# Designing a nanobody against a YtkA-like protein

The target is a YtkA-like protein from Alphaproteobacteria, possibly one domain of it.

Target sequence: MIRCAVWFLIWSSAAFACDVTGQRVNSEVQNAPEVYLSVDEIPLAQPFSLLVSVCSETAVGQMRVDAIMPAHQHGMNYTPKVTALDGRTFRVDDMLFHMPGLWELQVDVDINDQSIFYTSKIALK

Starting nanobody: EVQLVESGGGLVQTGDSLRLSCAASGSVSSIASMAWFRQAPGKQRELVARVFGDGSTKYADFAKVRFTISRDTAKQTVYLQMSSLRPEDTAVYYCAVTQNIKNYWGQGTQVTVSS

Predicted complex (target, then binder):
């Protein structure tokens, strides 16, 4: 009996479960790896840290993070610091949302020699 | 803050069905996802199922056939329908809610499946 043939039946890499909490972010790239965001708190006009988890079977390269307020054409005045914690999880320090309102968080990450762009809307009161 | 109250756990026999509920209250606005995780003694917590704001779902492999996650948006409540329960399903089941990228956790409800 060939147990390897049974493993073939899992085409979607569904055995590769991404057991993370967080908010799934969107990409226009078809079949892009899932990316999840989480925070402890988002204080108004104070620095905070963000966790970003990339659910990819392949190694993840550099990550760039930014945020803008689409209604005000405003962004953060500096680049947050991104630190890889392991092969899939990154800590983003020095995030700062200086105004209440709708923010668009932007994550650009290198996977398989491609840059994949993800966005998420975040409401800050 | 968001508060989560799980219910529906208990002691059941192999082959039984059980429905877990988790109601979200407090500062609820636009929930990004609601999920069930479980943790058996001596094991790491693992995802069981998740439902996203657009209604799409994700299941762990062990849950795909036997469990169904659903959400009542009006009640801000997530359910886990568990069928054909086995002793290996014995665990504390936790509700998790993600809103505005912040995660909230319930206290957990015990499910015990006897032979």
């Amino acid at each position: 009996m060939i147990r390897c043939a049974v493993w073939f039946l899992i085409w979607s890499s569904a055995a590769f479960a991404c057991d993370v909490t967080g908010q799934r972010v969107n990409s226009e790239v078809q079949n892009a790896p899932e990316v999840y965001l989480s925070v402890d708190e988002i204080p108004l006009a104070q620095p905070f840290s963000l966790l970003v988890s990339v659910c990819s079977e392949t190694a993840v390269g550099q990550m760039r993070v930014d945020a803008i307020m689409p209604a005000h054409q405003h962004g953060m005045n500096y680049t947050p610091k991104v630190t890889a914690l392991d092969g899939r999880t990154f800590r983003v320090d020095d995030m700062l949302f200086h105004m209440p309102g709708l923010w668009e968080l932007q994550v650009d990450v290198d996977i398989n020699d491609q840059s994949i762009f993800y966005t998420s809307k975040i409401a800050l009161k | 803050e968001v508060q989560l109250v799980e219910s529906g756990g208990g002691l059941v026999q192999t082959g039984d069905s059980l429905r877990l509920s988790c109601a979200a209250s407090g500062s609820v606005s636009s929930i990004a996802s609601m999920a069930w995780f479980r943790q058996a003694p001596g094991k790491q917590r693992e995802l069981v199922a998740r439902v996203f704001g657009d209604g799409s779902t994700k299941y762990a492999d062990f849950a795909k056939v036997r469990f169904t996650i659903s959400r009542d948006t009006a009640k801000q409540t997530v359910y886990l329908q568990m069928s054909s329960l086995r002793p290996e399903d014995t665990a504390v089941y936790y509700c998790a809610v993600t809103q505005n990228i912040k995660n909230y956790w319930g206290q957990g409800t015990q499910v015990t499946v006897s032979s």

The site combines the target's loop from A15 to R24, a strand from Y36 to V39 with acidic flanking loops, and residues S120 to A123. Numbering runs sequentially along each chain, without an antibody scheme. All structures and outcomes here are model predictions, and none comes from an experiment. Each round tests replacements in the nanobody against the baseline, the best design so far.

## N103A

What happens when N103 in CDR3 becomes alanine? Predicted affinity is lower, so asparagine stays. It hydrogen bonds to the target's T21 and G22 backbone, whereas the variant has no reliable pose. Losing the polar side chain may be responsible.

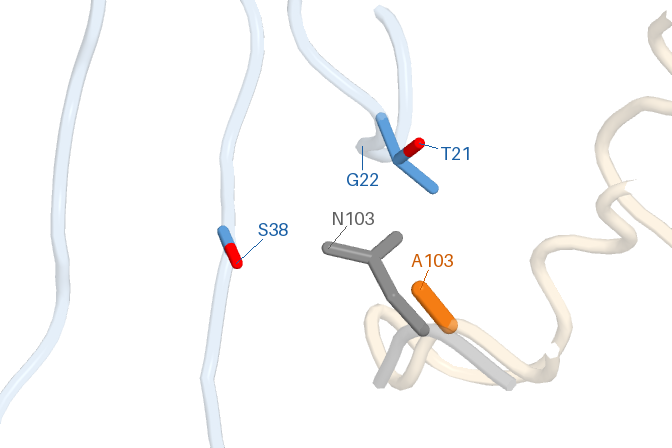
N103A near T21, G22 and S38, with the old side chain gray, the new one orange and target residues blue. The close-ups each come from a single predicted structure, whose polar contacts are dashed; a bond that most other predictions lack is treated as absent in the text.

## F52V

And if F52 in CDR2 shrinks to valine? The variant is expected to be a much stronger binder and becomes the baseline. Phenylalanine lies against the target's R24 and Y36, which valine only grazes.

Elsewhere, the binder's S33 gains a hydrogen bond to T21 as N103 loses one, R50 bonds to the C18 backbone, and K58 settles against D19. Removing the ring may let the nanobody sit better on this loop.

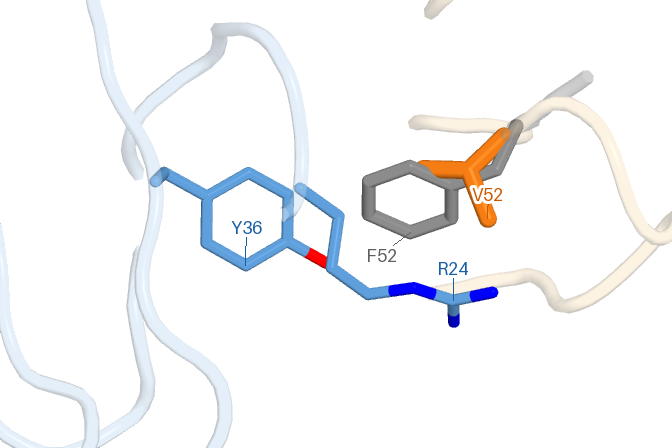
F52V beside the target's R24 and Y36.

## Q99F

How does phenylalanine fare in place of Q99 in CDR3? Predicted affinity is essentially unchanged, and the baseline stands. Glutamine only brushes the target's Q23, and phenylalanine finds no lasting partner. The binder's N100 loses a backbone hydrogen bond to Q23, apparently at little cost.

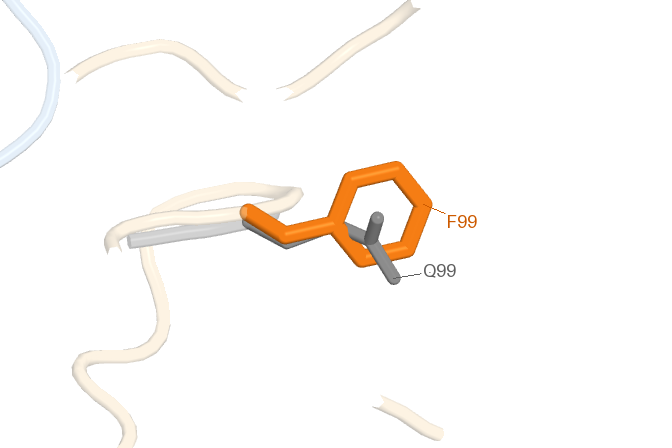
Q99F, with no target residue near enough to draw.

## T98V

What if T98 in CDR3 trades its hydroxyl for a methyl group? This is a poorer predicted binder, so threonine remains. Valine still rests on the target's G22 and Q23 and adds T21, but cannot hydrogen bond to the G22 backbone. The binder's S33 loses its bond to T21, while N103 gains bonds to T21 and S38. Some polarity seems to suit this spot.

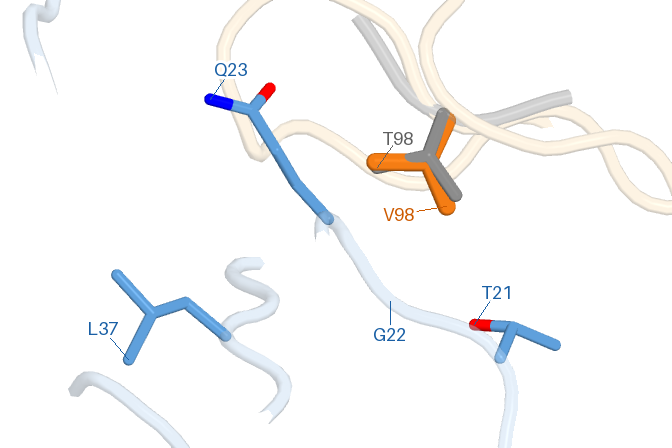
T98V with the target's T21, G22, Q23 and L37.

## K102D

What does reversing the charge of K102 in CDR3 do? Predicted affinity is far lower, and the replacement is dropped. Lysine lies against the target's D40, but with aspartate the complex cannot be placed with confidence. Repulsion from D40 and E41 is a likely cause.

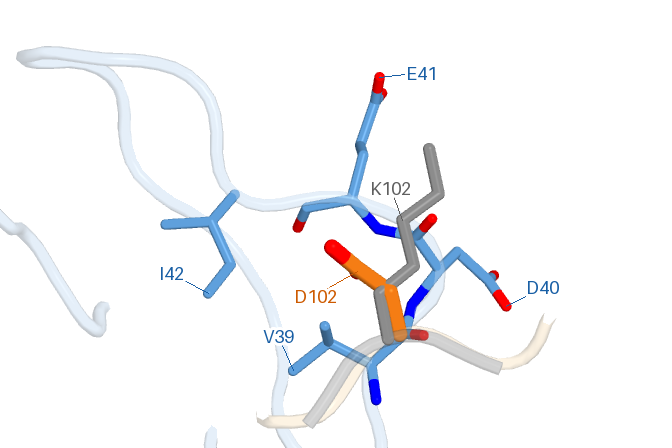
K102D, laid onto the earlier design's pose, near the target's V39 to I42.

## A32G and K102Y

How about glycine at 32 in CDR1 together with tyrosine at 102? The pair is expected to make a much weaker binder and is set aside. The baseline rests A32 on the target's Q23 and K102 on D40, while the variant has no dependable pose. The missing methyl group, the bulky ring or both could be responsible.

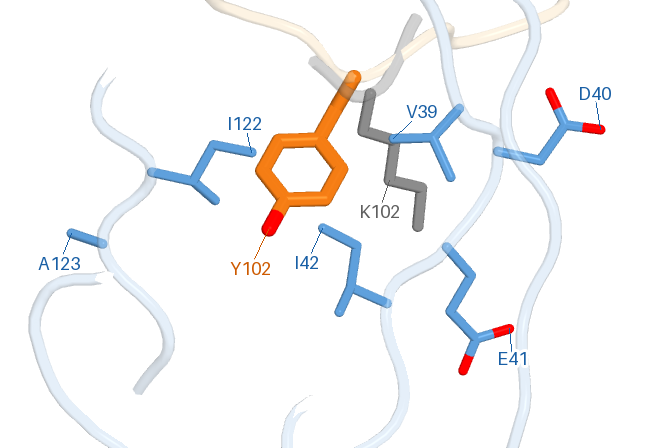
K102Y with the target's V39 to I42, I122 and A123.

## S56Y

What follows when S56 in CDR2 grows into tyrosine? We get a far poorer predicted binder and keep serine. It makes only glancing contact with the target's R24, yet the variant's placement becomes uncertain. Perhaps a ring does not fit here, though the contacts cannot tell us.

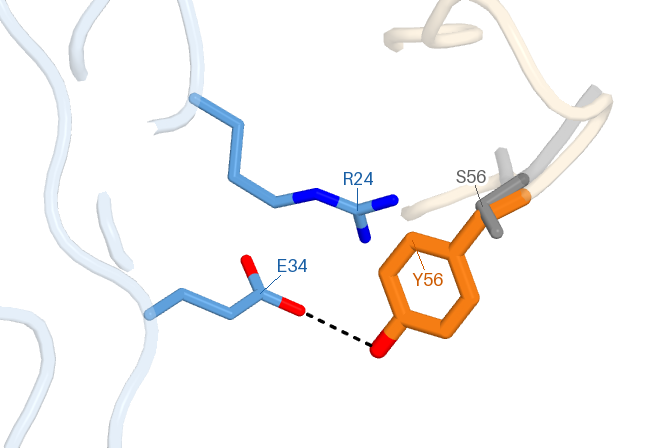
S56Y near the target's R24 and E34.

## A35G

Does the methyl group of A35 in CDR1 matter? Predicted affinity is lower with glycine, so alanine stays. A faint contact with the target's T21 disappears, as do the binder's S33 bond to T21 and K58 contact with D19. Alanine may help hold its neighbours in position.

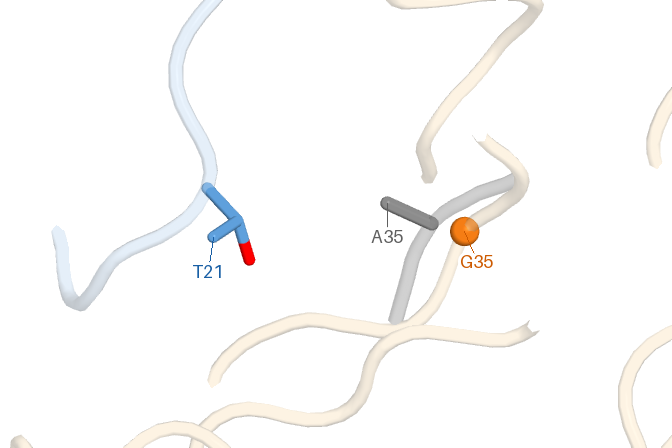
A35G beside the target's T21.

## N103T

What does threonine do at 103? It gives a better predicted binder, our new baseline. Asparagine by now only skims the target's T21, G22, S38 and V39. Threonine hydrogen bonds to S38 and pairs backbone to backbone with V39.

Being polar and suited to strands, it plausibly helps CDR3 align with the target's strand. That apparently outweighs the loss of K58's packing on C18 and D19 and of T98's bond to G22.

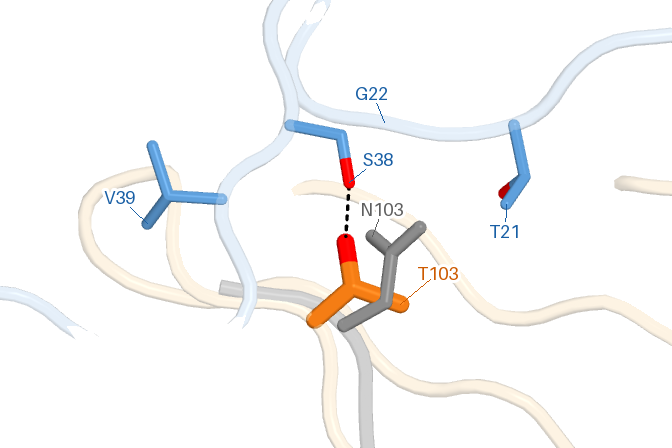
N103T with the target's T21, G22, S38 and V39.

## N100F

Suppose N100 in CDR3 becomes phenylalanine: what then? The variant is expected to be a far weaker binder and is not kept. N100 bonds through its backbone to the target's Q23, touches I122 and hydrogen bonds to the A123 backbone. The variant yields no trustworthy pose, possibly because the ring is larger and lacks asparagine's amide.

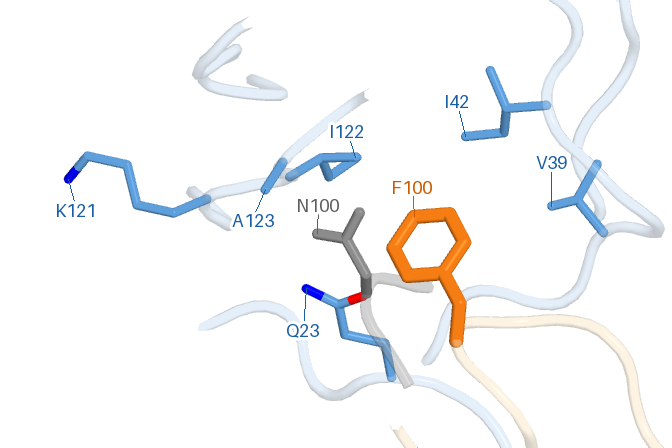
N100F among target residues including Q23, I122 and A123.

## K58R and K102I

What comes of pairing arginine at 58 in CDR2 with isoleucine at 102? Predicted affinity is higher, and both enter the baseline. Arginine keeps lysine's salt bridge to the target's D19, moves its backbone partner from A17 to C18, and lies against C18.

At 102, isoleucine gives up the salt bridge to E41 and contact with D40, nestling against V39, E41 and I42 instead. The binder's N100 slips off I122. A branched hydrophobic side chain plausibly suits V39 and I42, but we cannot credit either replacement alone.

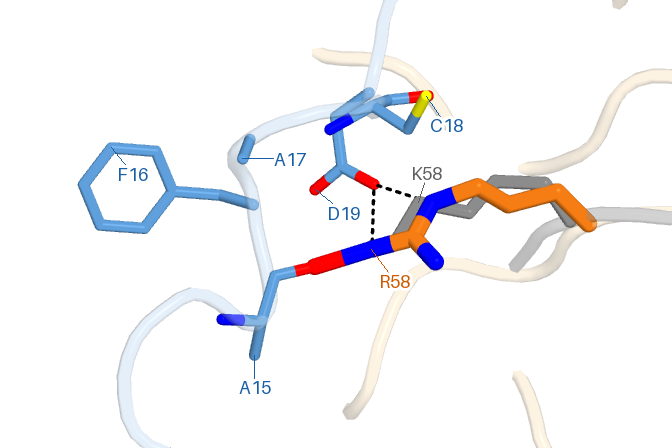
K58R beside the target's A15 to D19.

## R58E

And glutamate at 58? The result is a poorer predicted binder, so arginine stays. The salt bridge to the target's D19 and the hydrogen bond to C18 vanish, leaving a slight touch on C18. The binder's S33 also loses its bond to T21. A negative charge probably sits badly near D19.

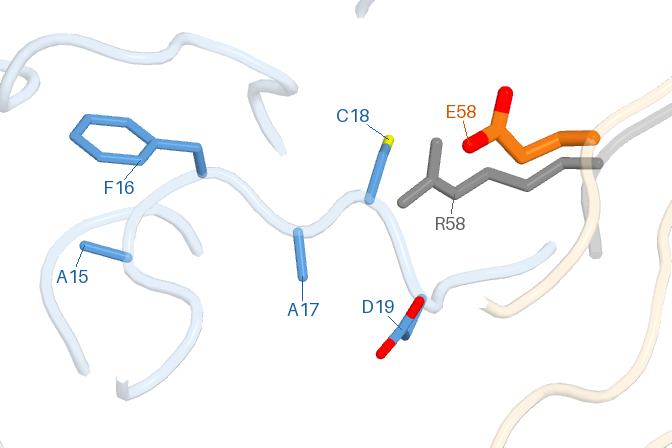
R58E beside the target's A15 to D19.

## T98A

Where does trimming T98 to alanine leave us? Predicted affinity is much lower, and threonine is retained. It fits against the target's G22 and Q23, whereas the variant has no well-defined pose. Together with the valine result, this suggests that both threonine's bulk and its hydroxyl count.

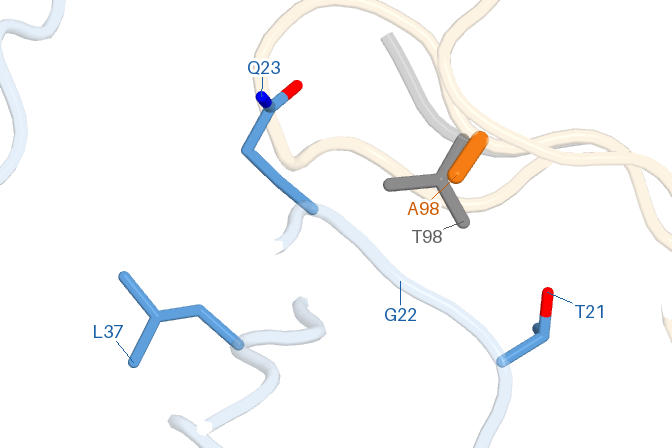
T98A with the target's T21, G22, Q23 and L37.

## R50M and D54L

What if two charged CDR2 residues, R50 and D54, turn hydrophobic? This variant is expected to be a much weaker binder and is discarded. R50 hydrogen bonds to the target's C18 and V20 backbones and to Y36, while D54 forms a salt bridge with R24. Methionine and leucine cannot supply those bonds, which may explain why no reliable pose emerges, but their effects cannot be separated.

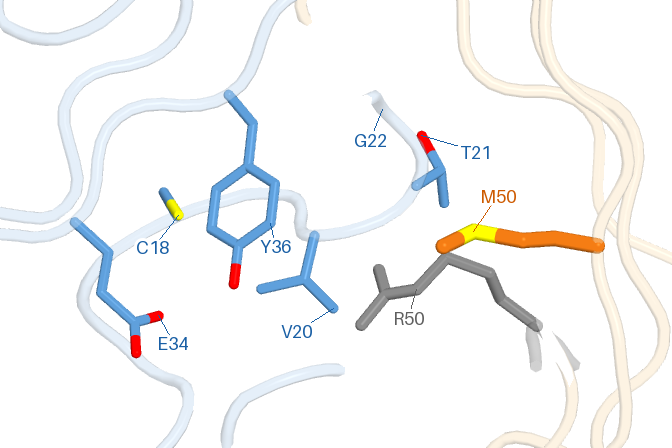
R50M among target residues including C18, V20 and Y36.

## I31D and N100F

How does phenylalanine at 100 behave alongside aspartate at 31 in CDR1? The combination is a far poorer predicted binder, and the baseline holds. I31 has no stable target contact, and aspartate only grazes Q23. F100 keeps the backbone bond to Q23 but loses the bond to A123. The binder's A32 also leaves Q23, and S33 loses its bond to T21. N100F was already costly alone, so aspartate's share is unclear.

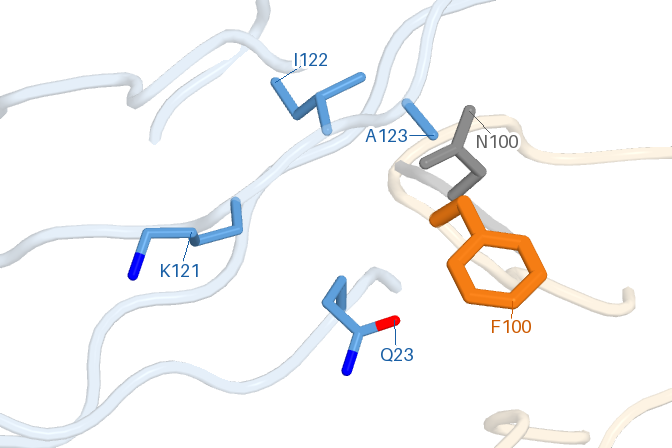
N100F with the target's Q23, K121, I122 and A123.

## R50Y

What about tyrosine in place of R50? Predicted affinity is far lower, so arginine remains. Tyrosine still stacks against and hydrogen bonds to the target's Y36, but the bonds to the C18 and V20 backbones go, along with the binder's R58 salt bridge to D19. Arginine's ability to reach several acceptors at once seems important.

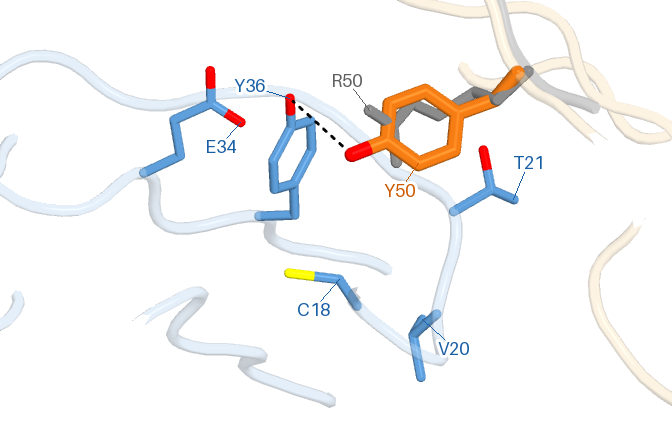
R50Y among target residues including C18, V20 and Y36.

## I101V

What does shortening I101 in CDR3 by a carbon do? The variant is expected to be a much weaker binder, and isoleucine stays. Both residues touch the target's Q23, L37, V39, I42 and I122, with backbone bonds to Q23 and V39. These unchanged contacts do not explain the drop, though valine may fill the hydrophobic pocket less fully.

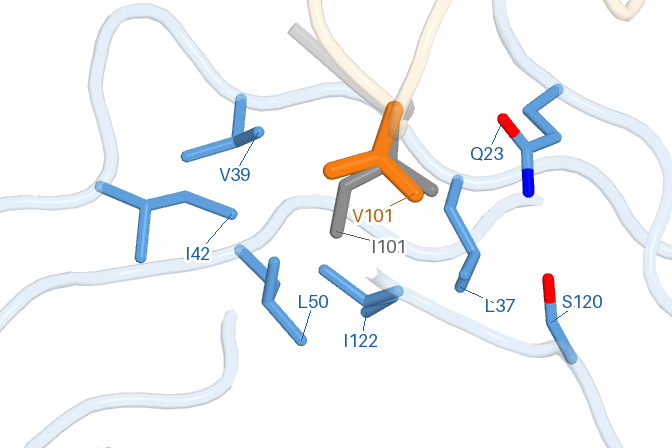
I101V among target residues including L37, V39, I42 and I122.

## The final design

The best design carries F52V, K58R, K102I and N103T. It is a far better predicted binder than the start, with a confidently modelled interface.

Final sequence: EVQLVESGGGLVQTGDSLRLSCAASGSVSSIASMAWFRQAPGKQRELVARVVGDGSTRYADFAKVRFTISRDTAKQTVYLQMSSLRPEDTAVYYCAVTQNIITYWGQGTQVTVSS

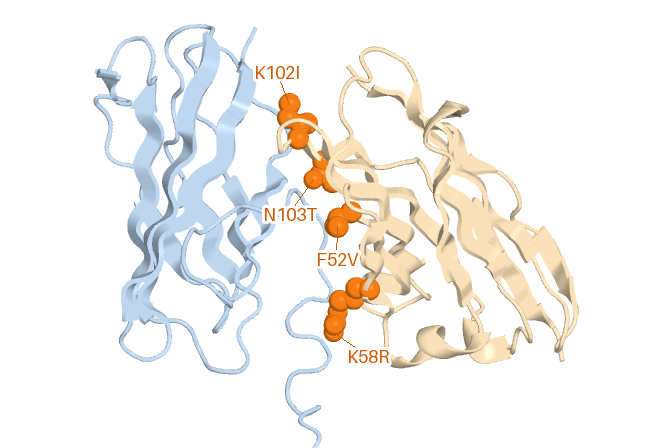
The final complex, with the target pale blue, the binder pale orange and side chains that differ from the start as orange spheres.

## What does this target want?

In the binder's CDR3, the predictions favor isoleucine at 101 among the target's L37, V39, I42 and I122. They also favor compact polar side chains around it: T98 against G22 and Q23, N100 bonding to A123, and T103 bonding to S38. Isoleucine at 102 appears suitable, although it was tested only alongside K58R.

In CDR2, they favor arginine at 50 for the target's loop backbone and Y36, a positive charge at 58 for D19, and valine over phenylalanine at 52. The binder's A32, S33, F37, L47 and D54 complete the modelled interface, but none was tested alone.

The predictions argue against acidic residues at 58 or 102, rings at 50, 52, 56 or 100, and trimming A35, T98 or I101.